# Shaping a minibinder against a helix-turn-helix protein

The target is a helix-turn-helix protein from Kineococcus xinjiangensis, possibly a single domain of it. Its site combines the N-terminal segment with nearby helical surfaces, where prolines, leucines and small residues lie among charged side chains.

Target sequence: MAPEPLRWLKAVEAALATSGRRADFIRNASRTAGALTASINDDGVTCATWDDLVAATGCSRRRVAEHVAWLRAAGWLHRQAQTPPRQTGYRLSRPDTPSKRS

Starting design, a 64-residue minibinder: MPPSEEEDIAELERIYRRMKAAVAAGDDRALHYWFRRMQAFVKARGPRASPRLARLMYEYLLDL

Structure prediction before any mutation:
Amino acid sequence: MAPEPLRWLKAVEAALATSGRRADFIRNASRTAGALTASINDDGVTCATWDDLVAATGCSRRRVAEHVAWLRAAGWLHRQAQTPPRQTGYRLSRPDTPSKRS
Amino acid sequence: MPPSEEEDIAELERIYRRMKAAVAAGDDRALHYWFRRMQAFVKARGPRASPRLARLMYEYLLDL
């Protein structure tokens, strides 16, 4: 079985492909997701800073923020409640958890 | 003396080729090993990673 972060990345790619977003958004958001995956620890928490994501994608900070916002809204990222400020990491998650309809 | 960008690119490519070979062989243990090697490599480079190296890394991950 492939590593969970790699399986997560492939699932994100599939969701982006069917998201209805423009091709450049899909491509660049995939790169943001890849950078998050590369810096994930064994607990599923990314250690990447915003500057790390900007460097890894070549996108502006604003564009990277848009990618992360999409990933969060779609259930692919959760902000850690207990993450210290110096660790701006997100937890990777799967949207197969029932989302709130209301 | 820190590795040059050229040395970093070569090491990243070596790791990618090992991961690609593991996928082709269905060797999940090797894939896990080389994925962890890539993560350690990225962590060691951290703020010193060049933009070119970083882009190549995610292109490799997406290609697996």

The binder meets the site mainly through its second and third helices. Each trial makes one or more replacements in the best design so far and is judged against it. All structures and outcomes here are computed predictions, and none comes from an experiment.

## Trial 1: F35E and E59Q

With F35E and E59Q, the design is likely a poorer binder than the starting one. Binder F35, in helix 2, rests against target P3, P5 and T37, while binder E59, in helix 3, only grazes target R31. The variant cannot be placed reliably and is dropped. A charge facing the prolines is a plausible cause, though neither replacement is isolated.

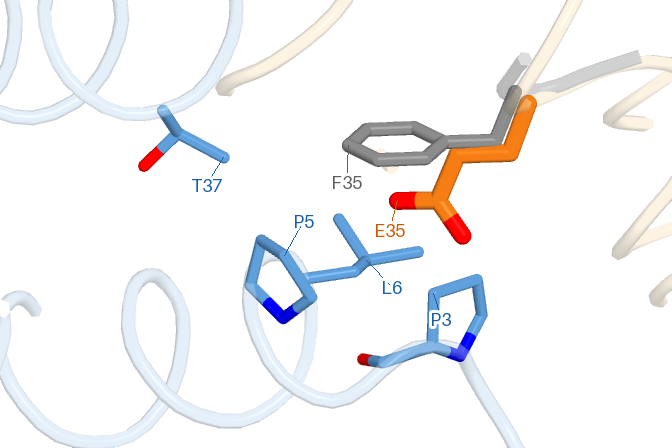
F35E overlaid on the earlier pose near target P3, P5, L6 and T37, with the old side chain gray, the new one orange and target residues blue. In every panel, a dashed line is a polar contact in that particular model; the text counts only contacts that most of the models share.

## Trial 2: L62T and L64V

The predicted effect of L62T and L64V on binding is neutral, and neither is kept. At the end of helix 3, binder T62 retains the leucine's contact with target L9 and its backbone hydrogen bond to K10, but loses target E13 and S30. The binder's terminal V64 gives up target L6 and its own bond to K10. Binder L61 now reaches target L6, which may compensate.

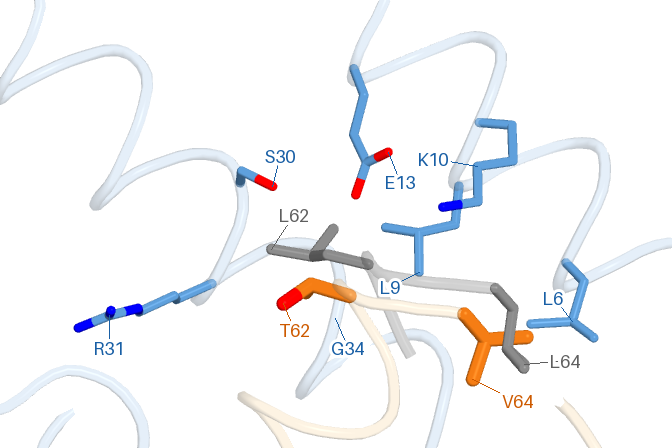
L62T and L64V beside target L6, L9, K10, E13 and S30.

## Trial 3: D28W, R36N, L62H and L64M

Together, D28W, R36N, L62H and L64M are predicted to weaken the interaction, and they are discarded. Beforehand, binder D28 hydrogen-bonds to the backbone of target M1, binder R36 forms a salt bridge with target D42, and the two leucines cover target residues including L6 and L9. No dependable pose emerges afterward, so the loss cannot be traced to one position.

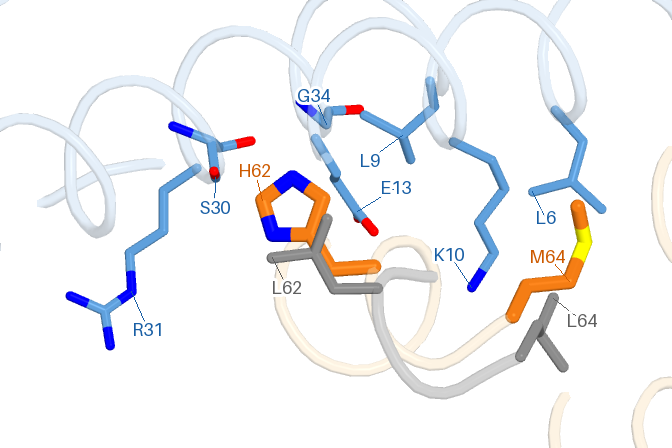
L62H and L64M overlaid on the earlier pose near target L6, L9, K10 and E13.

## Trial 4: H32F

H32F brings a possible loss of predicted affinity, so the histidine stays. Binder H32, in helix 2, lies against target P3, whereas the variant's placement is uncertain. Phenylalanine preserves a flat ring, which suggests that the smaller size or the polarity of histidine matters beside the target's N-terminus.

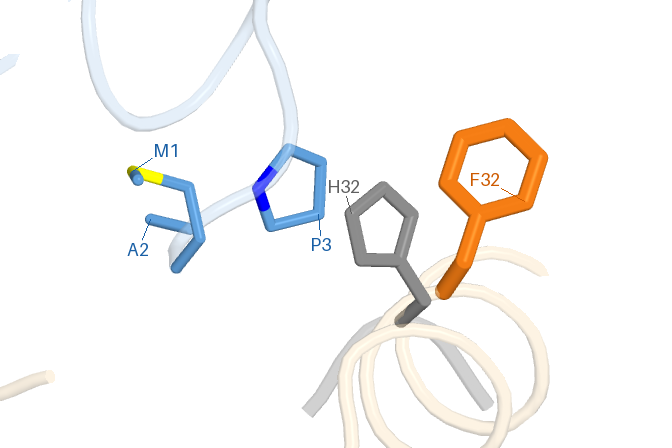
H32F beside target M1, A2 and P3.

## Trial 5: F35M and Y58F

After F35M and Y58F, the binder is expected to hold the target more loosely, and both are set aside. The first removes the ring facing target P3 and P5. The second takes the hydroxyl from a helix 3 tyrosine lying against target R31, G34 and A56. Either could matter, and the variant has no trustworthy pose to distinguish them.

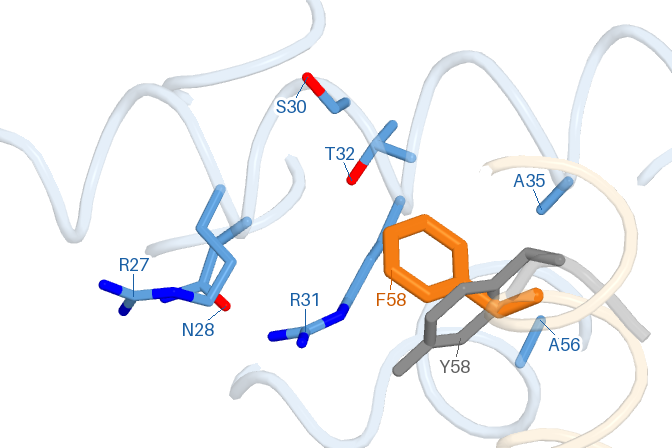
Y58F overlaid on the earlier pose near target R31, A35 and A56.

## Trial 6: M38F

M38F likely makes a far better binder than the best design so far, and it is carried forward. Both side chains at this helix 2 position touch target A38. Elsewhere, binder L61 gains target T37, while binder L62 and L64 lose their backbone hydrogen bonds to target K10. A rigid ring may seat the helices more favorably, but the contacts alone do not explain so large a gain.

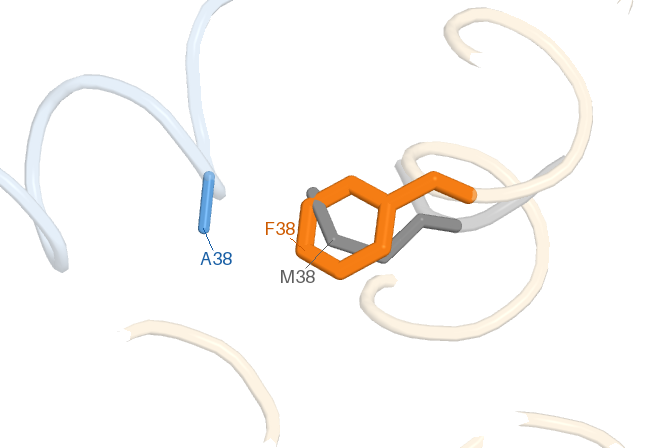
M38F beside target A38.

## Trial 7: R36H and Q39Y

The computed effect of R36H and Q39Y is strongly unfavorable, and the pair is dropped. In helix 2, binder R36 by now has no lasting partner, whereas binder Q39 hydrogen-bonds to the backbone of target I40. The variant finds no convincing pose. Loss of the glutamine's amide seems the likelier cause, although this trial does not separate the two.

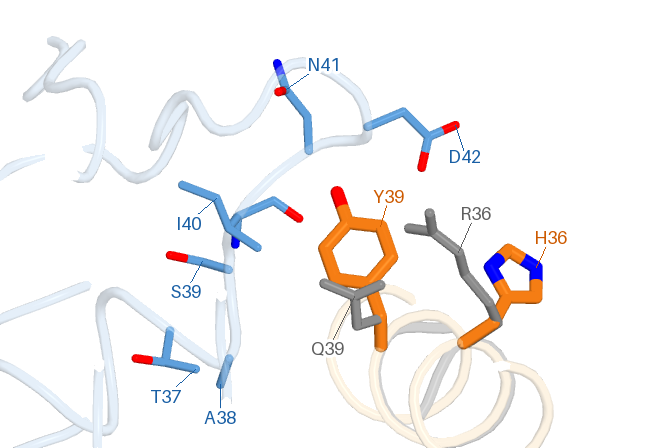
Q39Y and R36H overlaid on the earlier pose near target A38, I40 and D42.

## Trial 8: H32M and L64W

H32M and L64W greatly weaken the modelled interaction and are not retained. Binder H32 at this stage both touches target P3 and hydrogen-bonds to the M1 backbone, while binder L64 leans on target L6. Methionine is poorly suited to that bond, and tryptophan may be too bulky, but the new arrangement is too uncertain to confirm either idea.

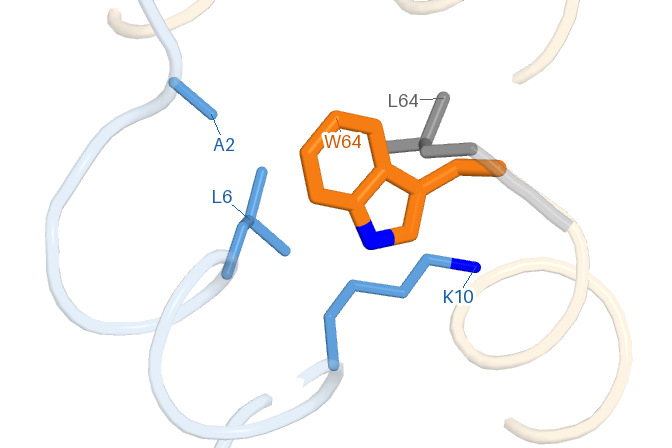
L64W beside target A2, L6 and K10.

## Trial 9: A54T

A54T appears to leave predicted affinity about unchanged, and it is not adopted here. In binder helix 3, the alanine only brushes target A56, while threonine settles against target A55. Binder L61 and L62 gain target G34 and R31, respectively, but binder V42 loses target A38 and binder Y58 loses target R31 and T57. These shifts may cancel.

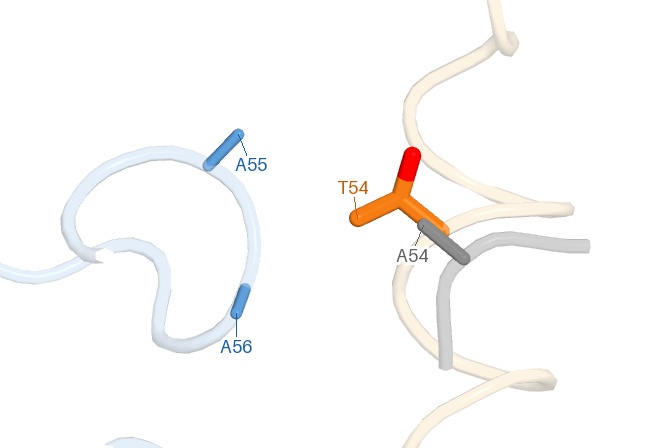
A54T beside target A55 and A56.

## Trial 10: R36Y and V42A

After R36Y and V42A, the binder is predicted to hold on about as tightly as before, so the best design so far stands. Neither side chain at binder position 36 engages the target steadily. Further along helix 2, alanine scarcely reaches target A38, which valine contacts, and binder Q39 loses its bond to target I40. The contacts do not explain why these losses are tolerated.

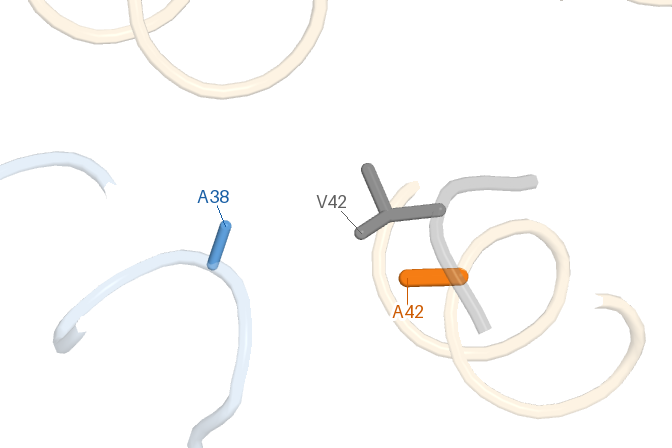
V42A beside target A38.

## Trial 11: H32L, F35W, V42I and E59Q

H32L, F35W, V42I and E59Q likely give a far poorer binder, and none is kept. Binder L32 loses the histidine's hold on target M1 and P3, and binder W35 trades target P3 and P5 for T37 and A38 while keeping L6. Binder I42 only skims target A38, and binder Q59, like the glutamate, has no steady partner. Release of the target's N-terminal segment may explain the decline.

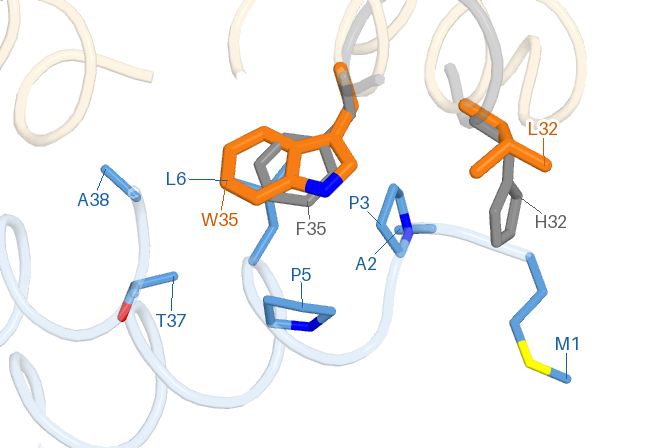
F35W and H32L beside target M1, P3, P5, L6, T37 and A38.

## Trial 12: A54T and E59D

The predicted effect of A54T with E59D is strongly favorable, and both join M38F. Binder T54 again meets target A55, and binder D59 forms a salt bridge with target R31 that glutamate does not sustain. New hydrogen bonds link binder Q39 to the target A38 backbone and the binder R55 backbone to target R31.

Because A54T alone is neutral on the same design, the gain points to E59D, at least alongside threonine. The shorter acid probably holds its charge in a better position for the arginine.

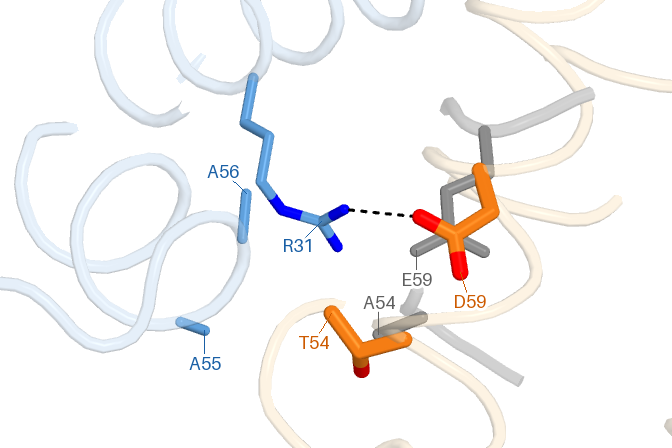
A54T and E59D beside target R31, A55 and A56.

## Trial 13: L62T

L62T is predicted to weaken the interaction severely, so leucine remains. Binder L62 spans target L9, E13, S30 and R31, whereas threonine makes only glancing contact, and the bond from the binder R55 backbone to target R31 disappears. The same replacement is tolerated alongside L64V in trial 2, so leucine's reach may matter more once the interface is organized around target R31.

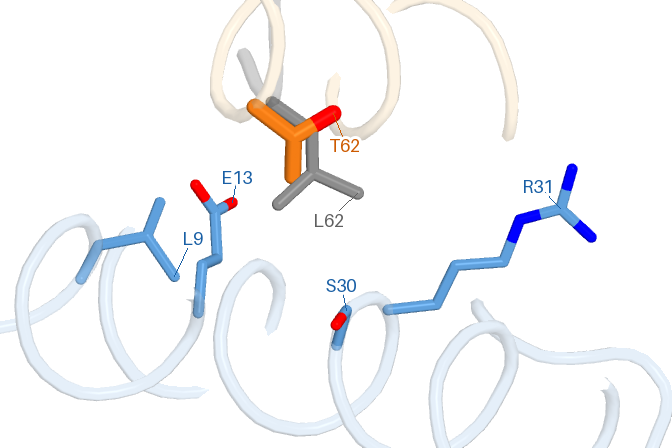
L62T beside target L9, E13, S30 and R31.

## Trial 14: L61W

L61W signals a large loss of predicted affinity and is rejected. In binder helix 3, tryptophan keeps the leucine's contacts with target L9 and G34, adds P5, L6 and T37, and hydrogen-bonds to T37 and the G34 backbone. However, binder H32 and F35 both lose target P3, and F35 also loses target L6. The large ring seems to win its contacts by displacing more valuable ones.

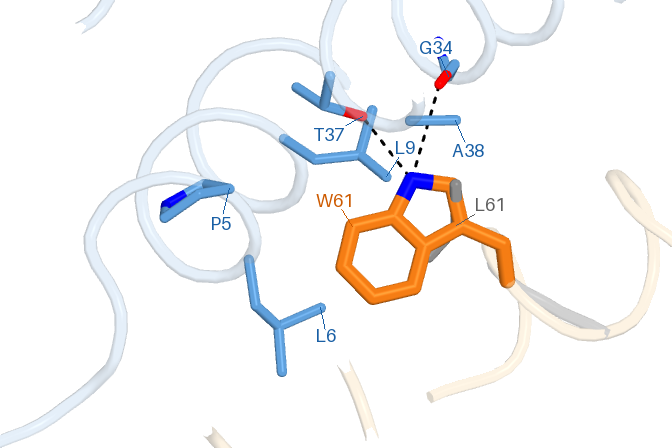
L61W beside target P5, L6, L9, G34 and T37.

## Trial 15: L31F, Q39R, R55E and D59P

After L31F, Q39R, R55E and D59P, the modelled grip is far looser, and all are discarded. The replacements alter the binder leucine lying on target A2, P3 and L6, the glutamine bonded to target A38 and I40, and the residues bonded to target R31. Proline may also distort binder helix 3. Without a credible pose, the causes remain entangled.

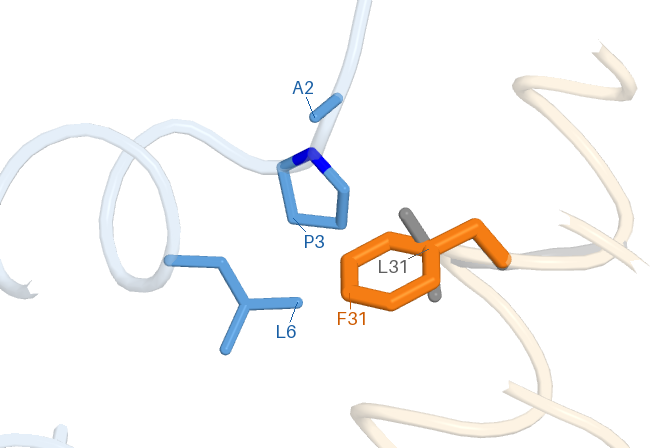
L31F overlaid on the earlier pose near target A2, P3 and L6.

## Trial 16: F35L

F35L likely yields a much poorer binder than the best design so far, and phenylalanine stays. Its ring covers target P3, P5 and L6, while leucine merely brushes the last two. Binder Q39 also loses its hydrogen bonds to the target backbone. Hydrophobicity alone appears insufficient here, perhaps because proline rings pack well against a flat aromatic face.

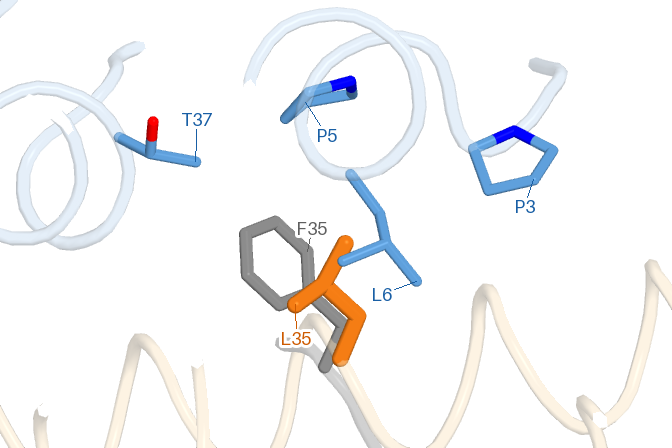
F35L beside target P3, P5, L6 and T37.

## Trial 17: F35Q and L62P

The computed effect of F35Q and L62P is highly unfavorable, and neither is carried forward. A polar amide replaces the ring on target P3, P5 and L6, and a helix-disrupting proline replaces the leucine on target L9, E13, S30 and R31. The complex is left poorly defined, plausibly because both packing patches suffer.

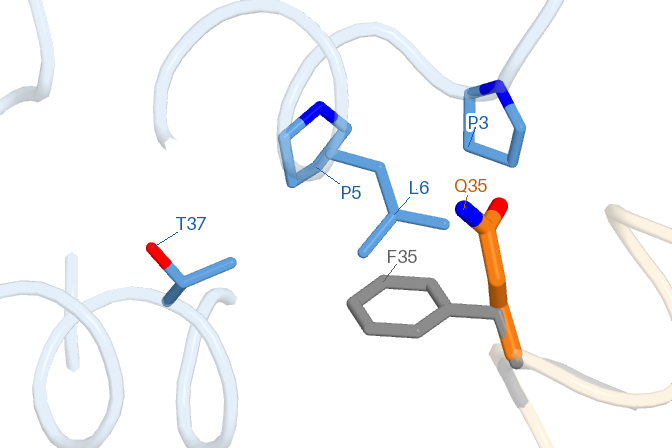
F35Q overlaid on the earlier pose near target P3, P5, L6 and T37.

## Trial 18: Q39Y

Q39Y by itself sharply weakens the predicted interaction, so glutamine is retained. Binder Q39 hydrogen-bonds to the backbone of target A38 and I40, while the variant has no reliable placement. Since trial 10 loses the bond to target I40 without evident cost, the bulk of tyrosine may matter as well as the missing amide.

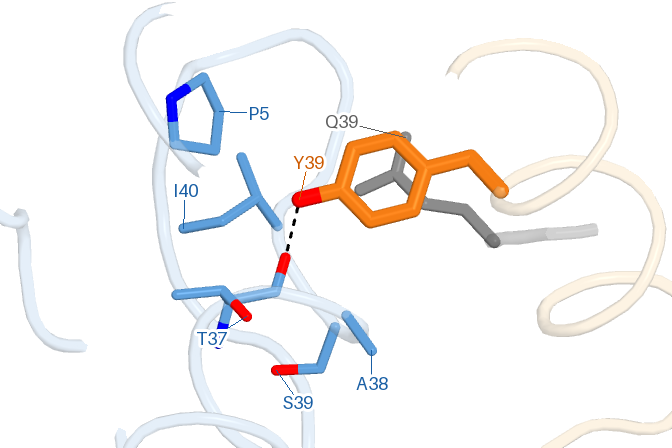
Q39Y beside target T37, A38, S39 and I40.

## Trial 19: S4Q, E7A, G46R and R55S

S4Q, E7A, G46R and R55S bring a possible gain in predicted affinity, and all are kept. Binder positions 4 and 7, in helix 1, make no lasting target contact before or after. In helix 2, binder R46 reaches where glycine cannot, forming a hydrogen bond with target S39 and a salt bridge with target D52. Binder S55 only grazes target R31, losing the earlier backbone bond. G46R is a plausible contributor, but it is not tested alone.

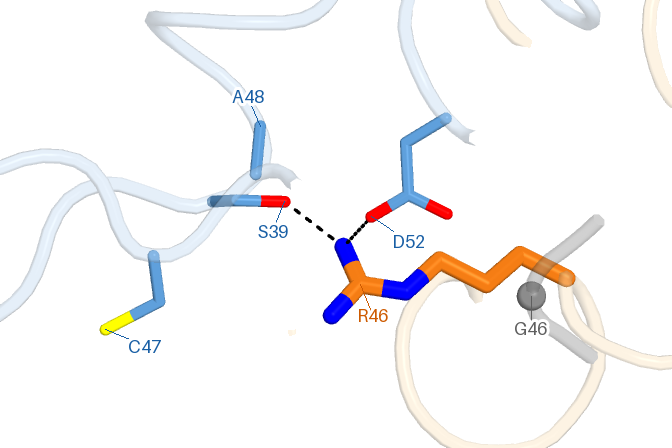
G46R beside target S39, C47, A48 and D52.

## The final design

The best design overall is: MPPQEEADIAELERIYRRMKAAVAAGDDRALHYWFRRFQAFVKARRPRASPRLTSLMYDYLLDL

It carries S4Q, E7A, M38F, G46R, A54T, R55S and E59D. It is predicted to bind far better than the starting design, with a confidently modelled interface.

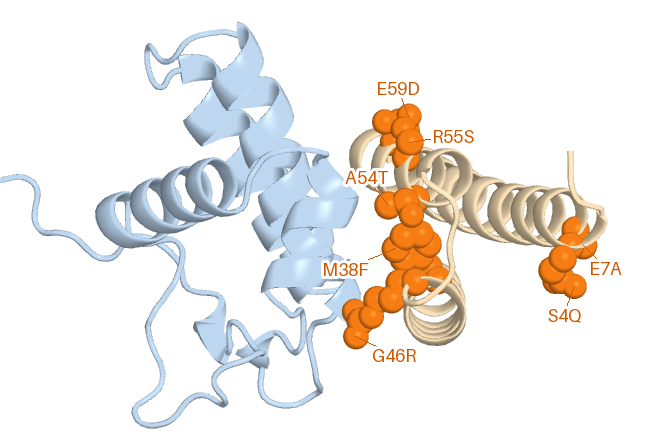
The final complex, with the target pale blue, the binder pale orange and side chains that differ from the start as orange spheres.

## What this target wants from a binder

Against the target's N-terminal segment, the predictions favor phenylalanine at binder position 35 and histidine at 32, supported by binder D28, L31 and L64. Along the target's helices, they favor leucines at binder positions 61 and 62, next to the retained Y58. Phenylalanine is preferred to methionine at binder position 38, perhaps indirectly, since it is not among the final interface contacts.

The favored polar side chains each reach a definite partner: binder Q39 meets the backbone of target A38 and I40, binder D59 pairs with target R31 and, on less direct evidence of benefit, binder R46 pairs with target D52. Binder positions 36, 42 and 54 appear to allow some variation.

The predictions argue against removing the ring at binder position 35, shortening L62 once target R31 is engaged, or placing large aromatic side chains at binder positions 32, 39 and 61. They favor added contacts that leave the packing on the target's N-terminal prolines intact.